# A helical minibinder against a gamma-glutamylcyclotransferase domain

A phenylalanine on a loop, next to a serine and an aspartate, was the most distinctive residue of the site studied here. The target was a gamma-glutamylcyclotransferase AIG2-like domain-containing protein from a Flavobacteriales bacterium, and the binder had 63 residues. All structures and binding effects described here were computed, and none was measured.

Target sequence: MEYYFAYGSLMDLHFMKSLGVRYENPQSGKLFGYDFQVNVMDSFNRNYGYANVTLNNETHVEGILVEIPKIDLALLDAYEGYPELYSRRKLNIQCSGENKKLESWVYLGNLNCISKRNLKLSIIQKERIKEGFEFLSEGYQKKLLNLMSEE

Starting binder: DEETKKEEIKIAKRIIKVKMIILQDRLKQIEEDEDSEKKEVKEQAEILKFLIELLRLIYKILN

Structure prediction before any mutation:
């Protein structure tokens, strides 16, 4: 079993299951020293992009930590366009269910795929992110809602 | 062994389904874009439809 941290459209756990990912034990988690941005470029429409995390010492990213079979990483890789669009690294996630940090797989947009400006999320991506809101703090929910309305 | 090979085939078929979902999401995104009537966008939509059909046929072959 491997840990995986979802901060974007895969916070819709029903959608994650529909991809065939056999997740277990979902819990809230925080990735400190990073910020949520919509800046991974869509190859077909330059105004649209995908969720990402970028270094920022003053902020954190909230999301859902799950356990998955190691072989199911192949399904996540397929969805994220690894290794061309996203890379993945093990980063420490602060868990709400346990007062500790766990090393977890996190997908990060490749530098050559990142726009300097914020891009639009599609309607379906916004809906999927909102499906995960019960795992997020109210302040972080407001942050994401403001981000999605400013497009 | 046979059990490992079966699992790898199941994952490969599932990956094809994931790729089809990605292309279907992109088609929906094109339909919601205000530039959807442009020739370039319509041509991209036709390419996406072709790719989805091709993946569906490959999925059936792997059955």
């Amino acid at each position: 079993m491997e840990y995986y941290f979802a901060y974007g459209s895969l916070m819709d756990l029903h959608f994650m299951k529909s991809l065939g990912v056999r997740y277990e034990n979902p819990q809230s988690g925080k990735l400190f020293g990073y910020d949520f941005q919509v800046n991974v470029m869509d190859s077909f429409n330059r105004n649209y992009g995908y969720a990402n995390v970028t270094l920022n010492n003053e902020t954190h990213v909230e999301g859902i930590l799950v356990e998955i079979p190691k072989i199911d990483l192949a399904l996540l890789d397929a969805y994220e366009g690894y290794p061309e669009l996203y890379s993945r690294r093990k980063l420490n996630i602060q868990c709400s269910g346990e007062n500790k940090k766990l090393e977890s797989w996190v997908y990060l947009g490749n530098l050559n795929c990142i726009s300097k400006r914020n891009l639009k999320l599609s309607i379906i991506q916004k809906e999927r992110i909102k499906e995960g809101f019960e795992f997020l703090s109210e302040g972080y929910q407001k942050k994401l809602l403001n981000l999605m309305s400013e497009e | 062994d046979e059990e490992t090979k079966k699992e790898e085939i199941k994952i490969a078929k599932r990956i094809i389904k994931v790729k089809m979902i990605i292309l279907q999401d992109r088609l929906k995104q094109i339909e919601e874009d205000e530039d959807s009537e442009k020739k370039e966008v319509k041509e991209q939509a036709e390419i996406l439809k072709f790719l989805i059909e091709l993946l569906r046929l490959i999925y059936k072959i792997l059955n």

The binder's first helix ran from the target's I71, L75, A78 and Y79, past F15 and L19, to D42, Y48 and R128. Its second helix touched that loop phenylalanine, the target's F44. Below, numbered positions belong to the binder, and residues written like F44 belong to the target unless marked otherwise. The starting binder served as the first running best.

## 1. Positions 15, 18 and 19

Versus the running best, the design with I to M at position 15, V to A at position 18 and K to E at position 19 was predicted to bind far worse. The valine had rested against L19, A78 and Y79, whereas alanine only grazed L19 and L75, probably leaving hydrophobic space unfilled. Glutamate lost the lysine's hydrogen bond to the A78 backbone, and methionine shifted from A78 to A74 and L75.

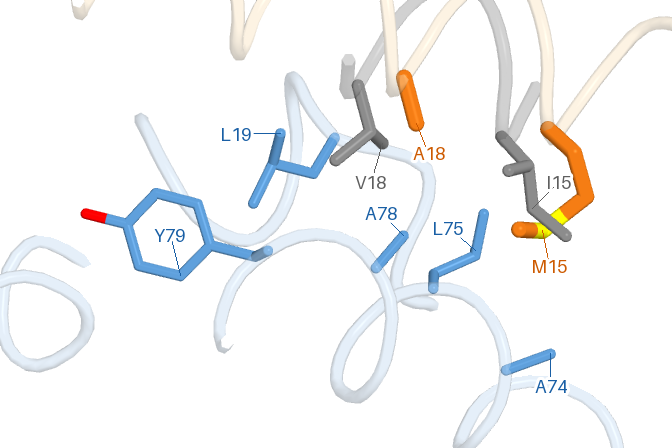
V to A at position 18 and I to M at position 15 near L19, L75, A78 and Y79, with old side chains gray, new ones orange and target residues blue. Each close-up shows one of several predicted models, with close polar atoms joined by dashes; a bond that most other predictions lack is treated as absent in the text.

## 2. Positions 25, 33 and 48

In this binder, D to N at position 25, D to E at position 33 and L to G at position 48 reduced predicted binding. Asparagine turned a salt bridge with R128 into a hydrogen bond. Glycine gave up the contact with F44 and may have loosened the second helix. Either loss could have outweighed the glutamate, which kept a hydrogen bond to N45 and reached Y48.

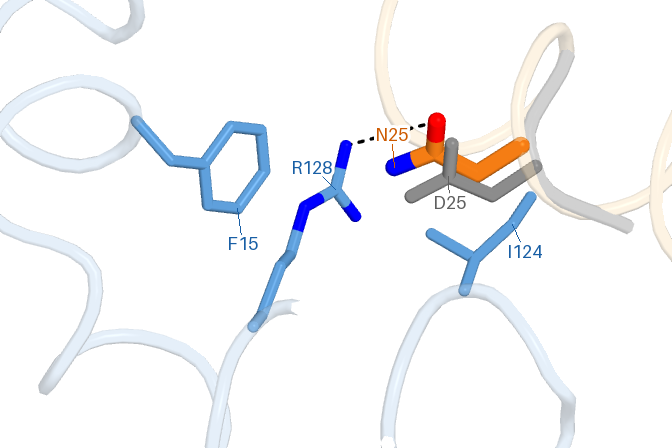
D to N at position 25, with the target's F15, I124 and R128.

## 3. Positions 18 and 26

There was reason to expect that V to M at position 18 and R to Y at position 26 would make binding much weaker. No reliable bound arrangement emerged, so the new contacts were unknown. Tyrosine could not have reproduced the arginine's salt bridge with D42, and methionine may have been too long for the valine's place.

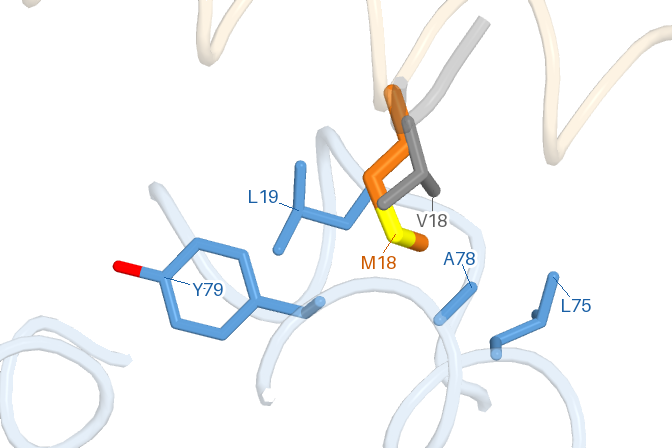
V to M at position 18, with the target's L19, L75, A78 and Y79.

## 4. Positions 19, 22 and 44

The next changes were K to P at position 19, I to L at position 22 and Q to V at position 44, and predicted binding worsened. Leucine still met Y79, but proline lost hold of A78, and both valine and the binder's L48 were out of touch with F44. Proline lacks a backbone amide hydrogen and may also have distorted the first helix.

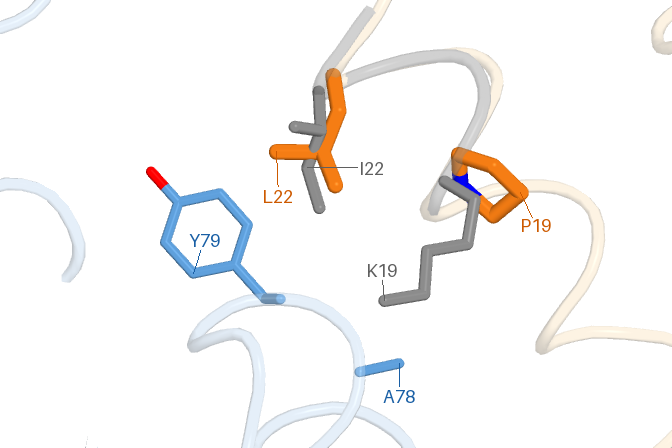
I to L at position 22 and K to P at position 19, with the target's A78 and Y79.

## 5. Positions 19 and 25

Compared with the running best, K to M at position 19 and D to Y at position 25 gave far worse computed binding. The binder could not be placed with confidence. One plausible cause was the exchange of a small acid, paired with R128, for a bulky neutral ring, although the lysine that bonded to A78 was also gone.

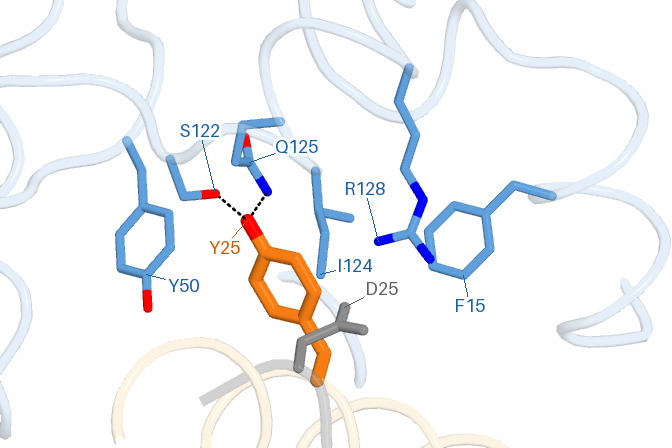
D to Y at position 25 among the target's F15, Y50, I124 and R128.

## 6. Positions 11 and 26

Together, I to L at position 11 and R to K at position 26 boosted predicted binding. Leucine kept I71 and traded L75 for A74. Lysine did what arginine had done, pairing with D42, lying against F44 and hydrogen bonding to Y50. Such similar contacts did not explain the gain. Both changes were carried forward in the new running best.

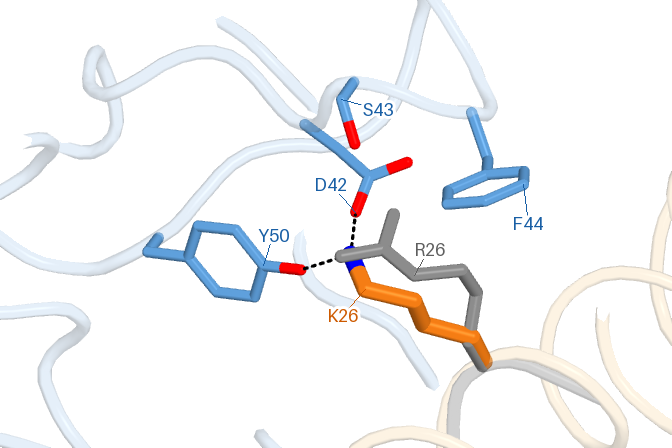
R to K at position 26, with the target's D42, F44 and Y50.

## 7. Positions 21, 25 and 26

With I to K at position 21, D to E at position 25 and K to D at position 26, binding was expected to be weaker. The new lysine still touched F15 and L19, and glutamate preserved the R128 salt bridge. Aspartate, however, placed a negative charge beside D42 and lost F44 and Y50. Attraction turned to repulsion was the likeliest cause.

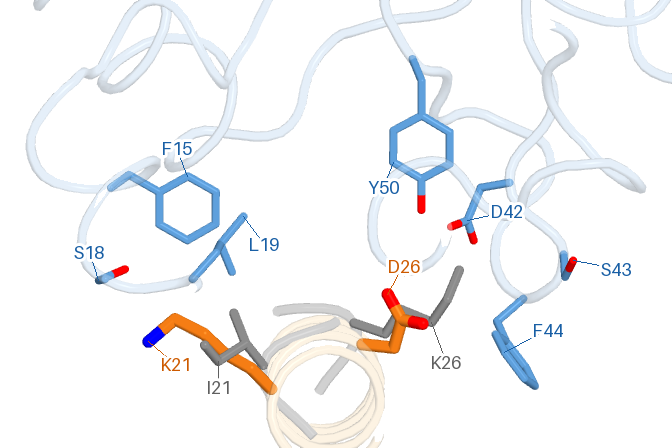
K to D at position 26 and I to K at position 21, with the target's F15, L19, D42, F44 and Y50.

## 8. Positions 11 and 18

This design tested L to Q at position 11 and V to T at position 18, and modelled binding declined. Glutamine hydrogen bonded to the I71 backbone and touched L75, while threonine kept the valine's neighbors L19, A78 and Y79. Both brought polar groups onto a largely hydrophobic surface, where shedding water may have cost more than the new bond repaid.

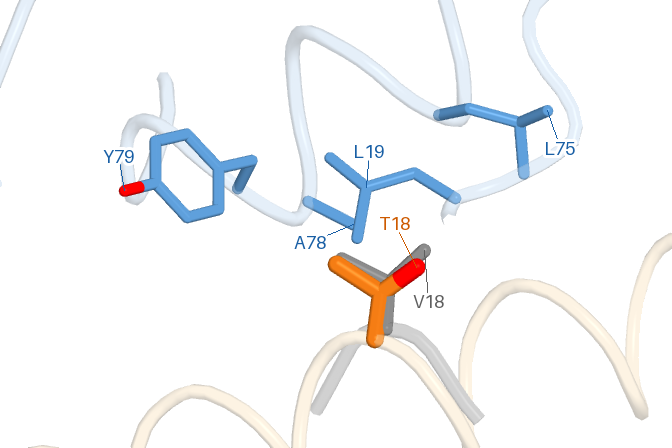
V to T at position 18, with the target's L19, L75, A78 and Y79.

## 9. Positions 14, 21 and 22

Versus the running best, a design with R to A at position 14, I to V at position 21 and I to F at position 22 was predicted to bind about equally well. Alanine lost a hydrogen bond to the G20 backbone and scarcely reached L75. Valine retained F15 and L19, and phenylalanine met Y50 instead of Y79. Either the arginine mattered little or its loss was offset. The running best stood.

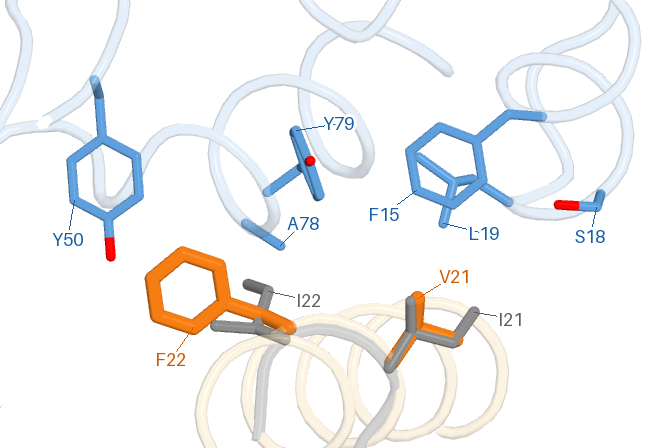
I to V at position 21 and I to F at position 22, with the target's F15, L19, Y50 and Y79.

## 10. Positions 21, 29 and 45

In this binder, I to T at position 21, Q to I at position 29 and A to V at position 45 hardly altered predicted binding. Threonine kept F15 and L19, isoleucine added N45 to the glutamine's Y48 and S122, and position 45 stayed clear of the target. Elsewhere, the binder's K19 let go of A78. Gains and losses may have cancelled, and nothing was retained.

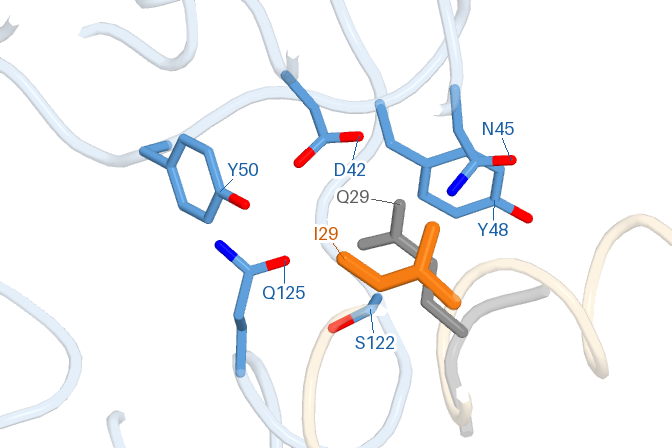
Q to I at position 29, with the target's N45, Y48 and S122.

## 11. Positions 11, 18 and 26

There were grounds to expect that L to F at position 11, V to M at position 18 and K to R at position 26 would weaken binding greatly. No dependable pose was found. Arginine had already fitted in the starting binder, so suspicion fell on the larger hydrophobic residues, especially the methionine shared with design 3.

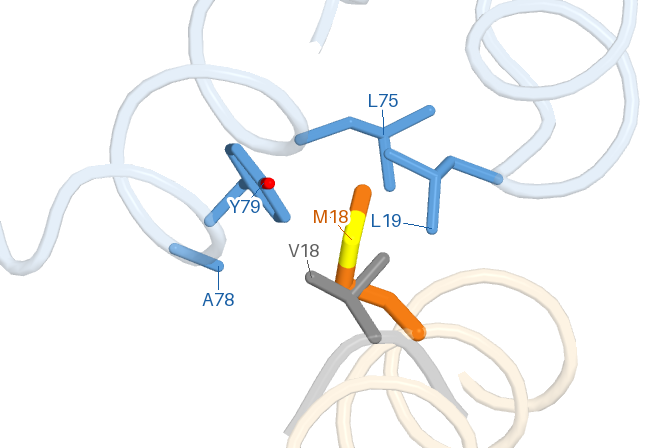
V to M at position 18 beside the target's L19, L75, A78 and Y79.

## 12. Positions 22, 29 and 33

For I to V at position 22, Q to I at position 29 and D to S at position 33, the prediction was improved binding. Valine kept Y79, and isoleucine lay against N45, Y48 and S122, plausibly matching the tyrosine ring better than a polar amide had. Serine gave up a hydrogen bond to N45. The same isoleucine had brought no net gain in design 10, so it could not take the credit alone. All three changes entered the running best.

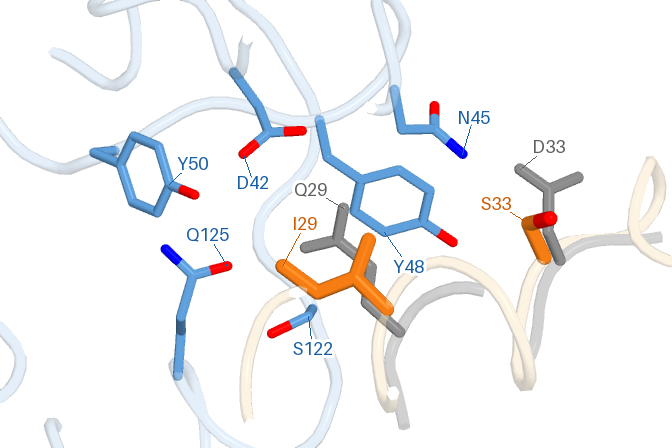
Q to I at position 29 and D to S at position 33, with the target's N45, Y48 and S122.

## 13. Positions 11, 29 and 32

Relative to the running best, L to F at position 11, I to F at position 29 and E to D at position 32 gave worse computed binding. The first ring added A74 and L75 to I71, and the second kept the isoleucine's partners. The shorter aspartate no longer reached I123, and the binder's V18 lost L75. The rings may have held the helix slightly off the surface.

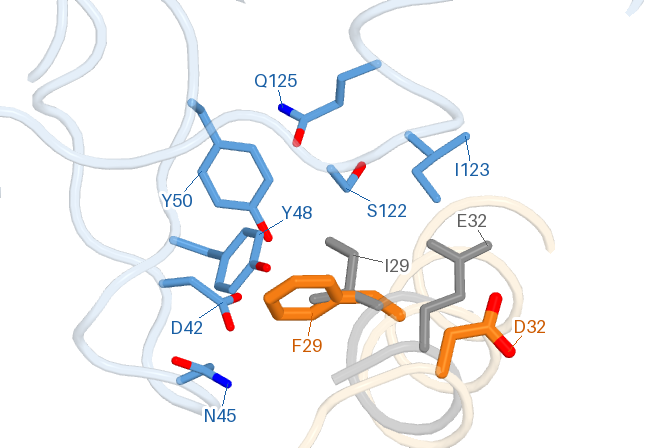
I to F at position 29 and E to D at position 32, with the target's N45, Y48, S122 and I123.

## 14. Positions 22 and 44

Changing V to Y at position 22 and Q to I at position 44 left predicted binding about the same. The new residues kept Y79 and F44, respectively. Hydrogen bonds appeared from the binder's K19 to the A78 backbone and from its D25 to Y79, while its I29 lost N45. Position 22 seemed to have room for a ring, but neither change was kept.

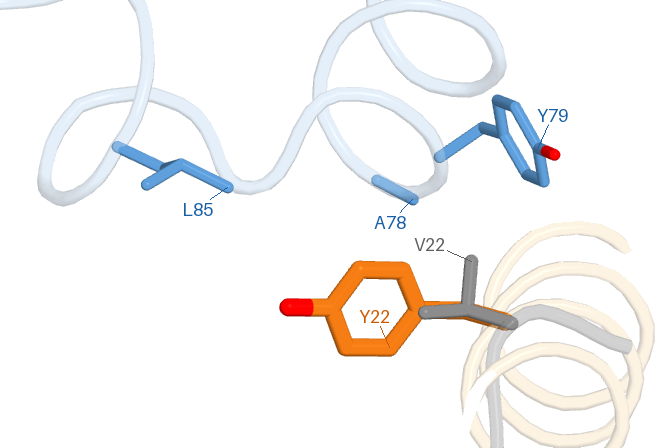
V to Y at position 22, with the target's A78, Y79 and L85.

## 15. Positions 14, 21 and 44

With R to Q at position 14, I to Y at position 21 and Q to E at position 44, binding was expected to be neither stronger nor weaker. Glutamine lost a salt bridge with D72 but also removed a positive charge near R22, perhaps an even trade, and bonded to the backbone of L19 instead of G20. Tyrosine added S18 to F15 and L19, and glutamate stayed on F44. The running best remained.

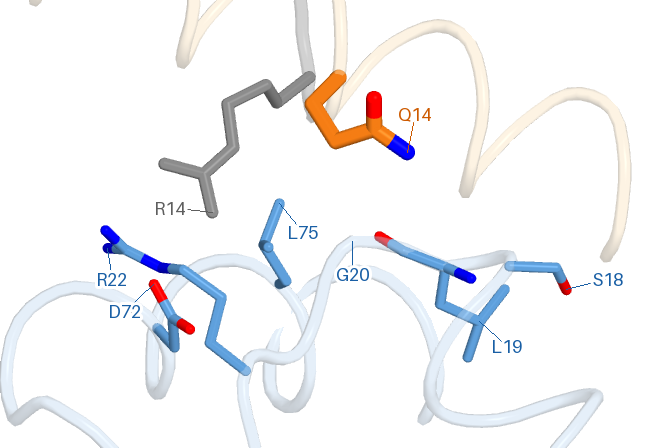
R to Q at position 14, with the target's L19, G20, R22, D72 and L75.

## 16. Positions 16 and 30

Here the changes were I to T at position 16 and I to V at position 30, and modelled binding held roughly steady. Position 16 had no lasting target contact either way. Valine only brushed F44, but the binder's Q44 gained a hydrogen bond to that residue's backbone, possibly compensating. Neither change was carried forward.

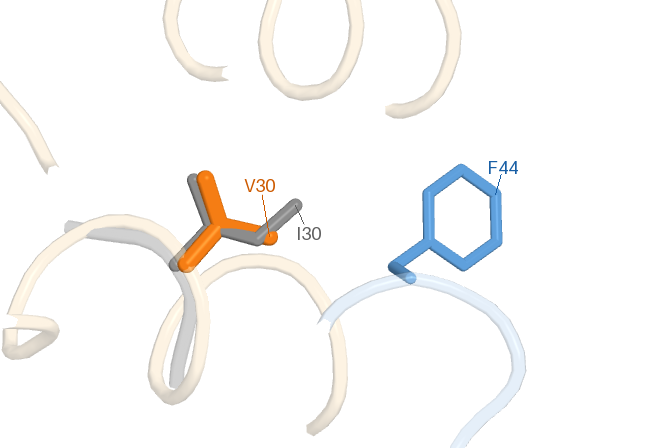
I to V at position 30, with the target's F44.

## 17. Positions 18 and 33

Versus the running best, the design with V to M at position 18 and S to Y at position 33 was predicted to bind far worse. Methionine kept L19, A78 and Y79 but lost L75. Tyrosine hydrogen bonded to D42 and touched F44, N45 and Y48, while the binder's I29 lost N45 and Y48. The ring may have displaced it, though methionine at position 18 had also accompanied steep predicted losses in designs 3 and 11.

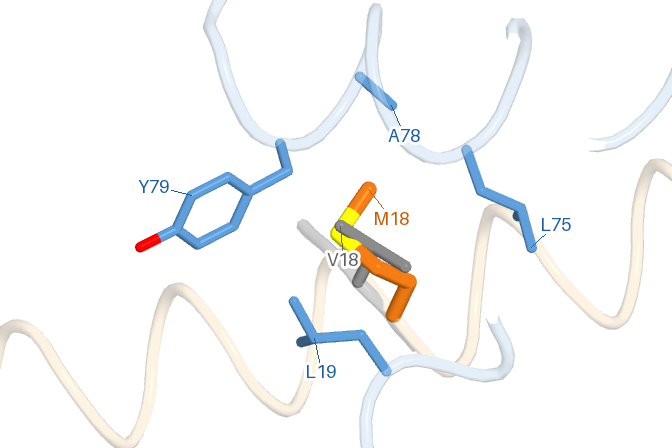
V to M at position 18 among the target's L19, L75, A78 and Y79.

## 18. Positions 18, 25 and 29

In this binder, V to I at position 18, D to T at position 25 and I to F at position 29 sharply reduced predicted binding. Positions 18 and 29 kept their partners, but threonine lost the R128 salt bridge. The binder's R14 also lost its bonds to G20 and D72, and its K26 the bond to Y50, suggesting that the helix sat differently along its length.

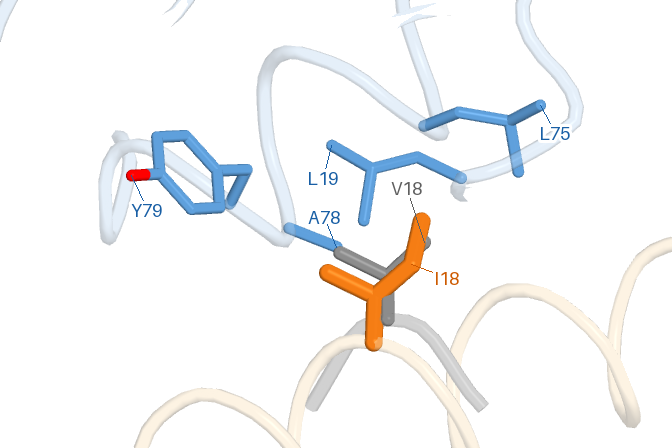
V to I at position 18, with the target's L19, L75, A78 and Y79.

## What the target favored

Design 12 was the best overall. It combined the binder's L11 and K26 from design 6 with V22, I29 and S33, had a confidently modelled interface, and was predicted to bind better than the start.

Final binder: DEETKKEEIKLAKRIIKVKMIVLQDKLKIIEESEDSEKKEVKEQAEILKFLIELLRLIYKILN

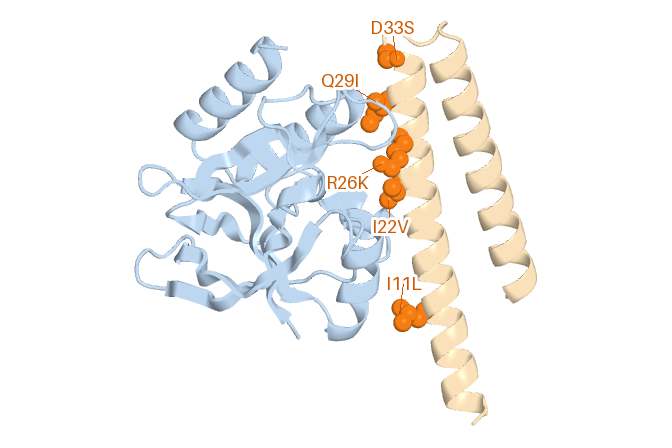
The final complex, with the target pale blue, the binder pale orange and side chains that differ from the start as orange spheres.

Because changes always came in groups, each positional preference was an inference. The predictions favored a compact hydrophobic valine at position 18, against L19, L75, A78 and Y79. Every design with a smaller, larger or more polar residue there fared worse. They also favored opposite charges side by side: aspartate at position 25 for R128, and lysine at position 26 for D42, F44 and Y50, with arginine also fitting there.

Around these, the predictions favored medium aliphatic residues, with leucine at position 11 on I71 and isoleucine at position 29 on Y48, along with glutamate at position 32 reaching I123 and leucine at position 48 on F44. Positions 14, 21, 22 and 44 accepted varied side chains. The features to avoid, as computed, were methionine at position 18, a neutral residue at 25, an acid or ring at 26, rings at 11, 29 or 33, and proline or glycine within the contacting helices.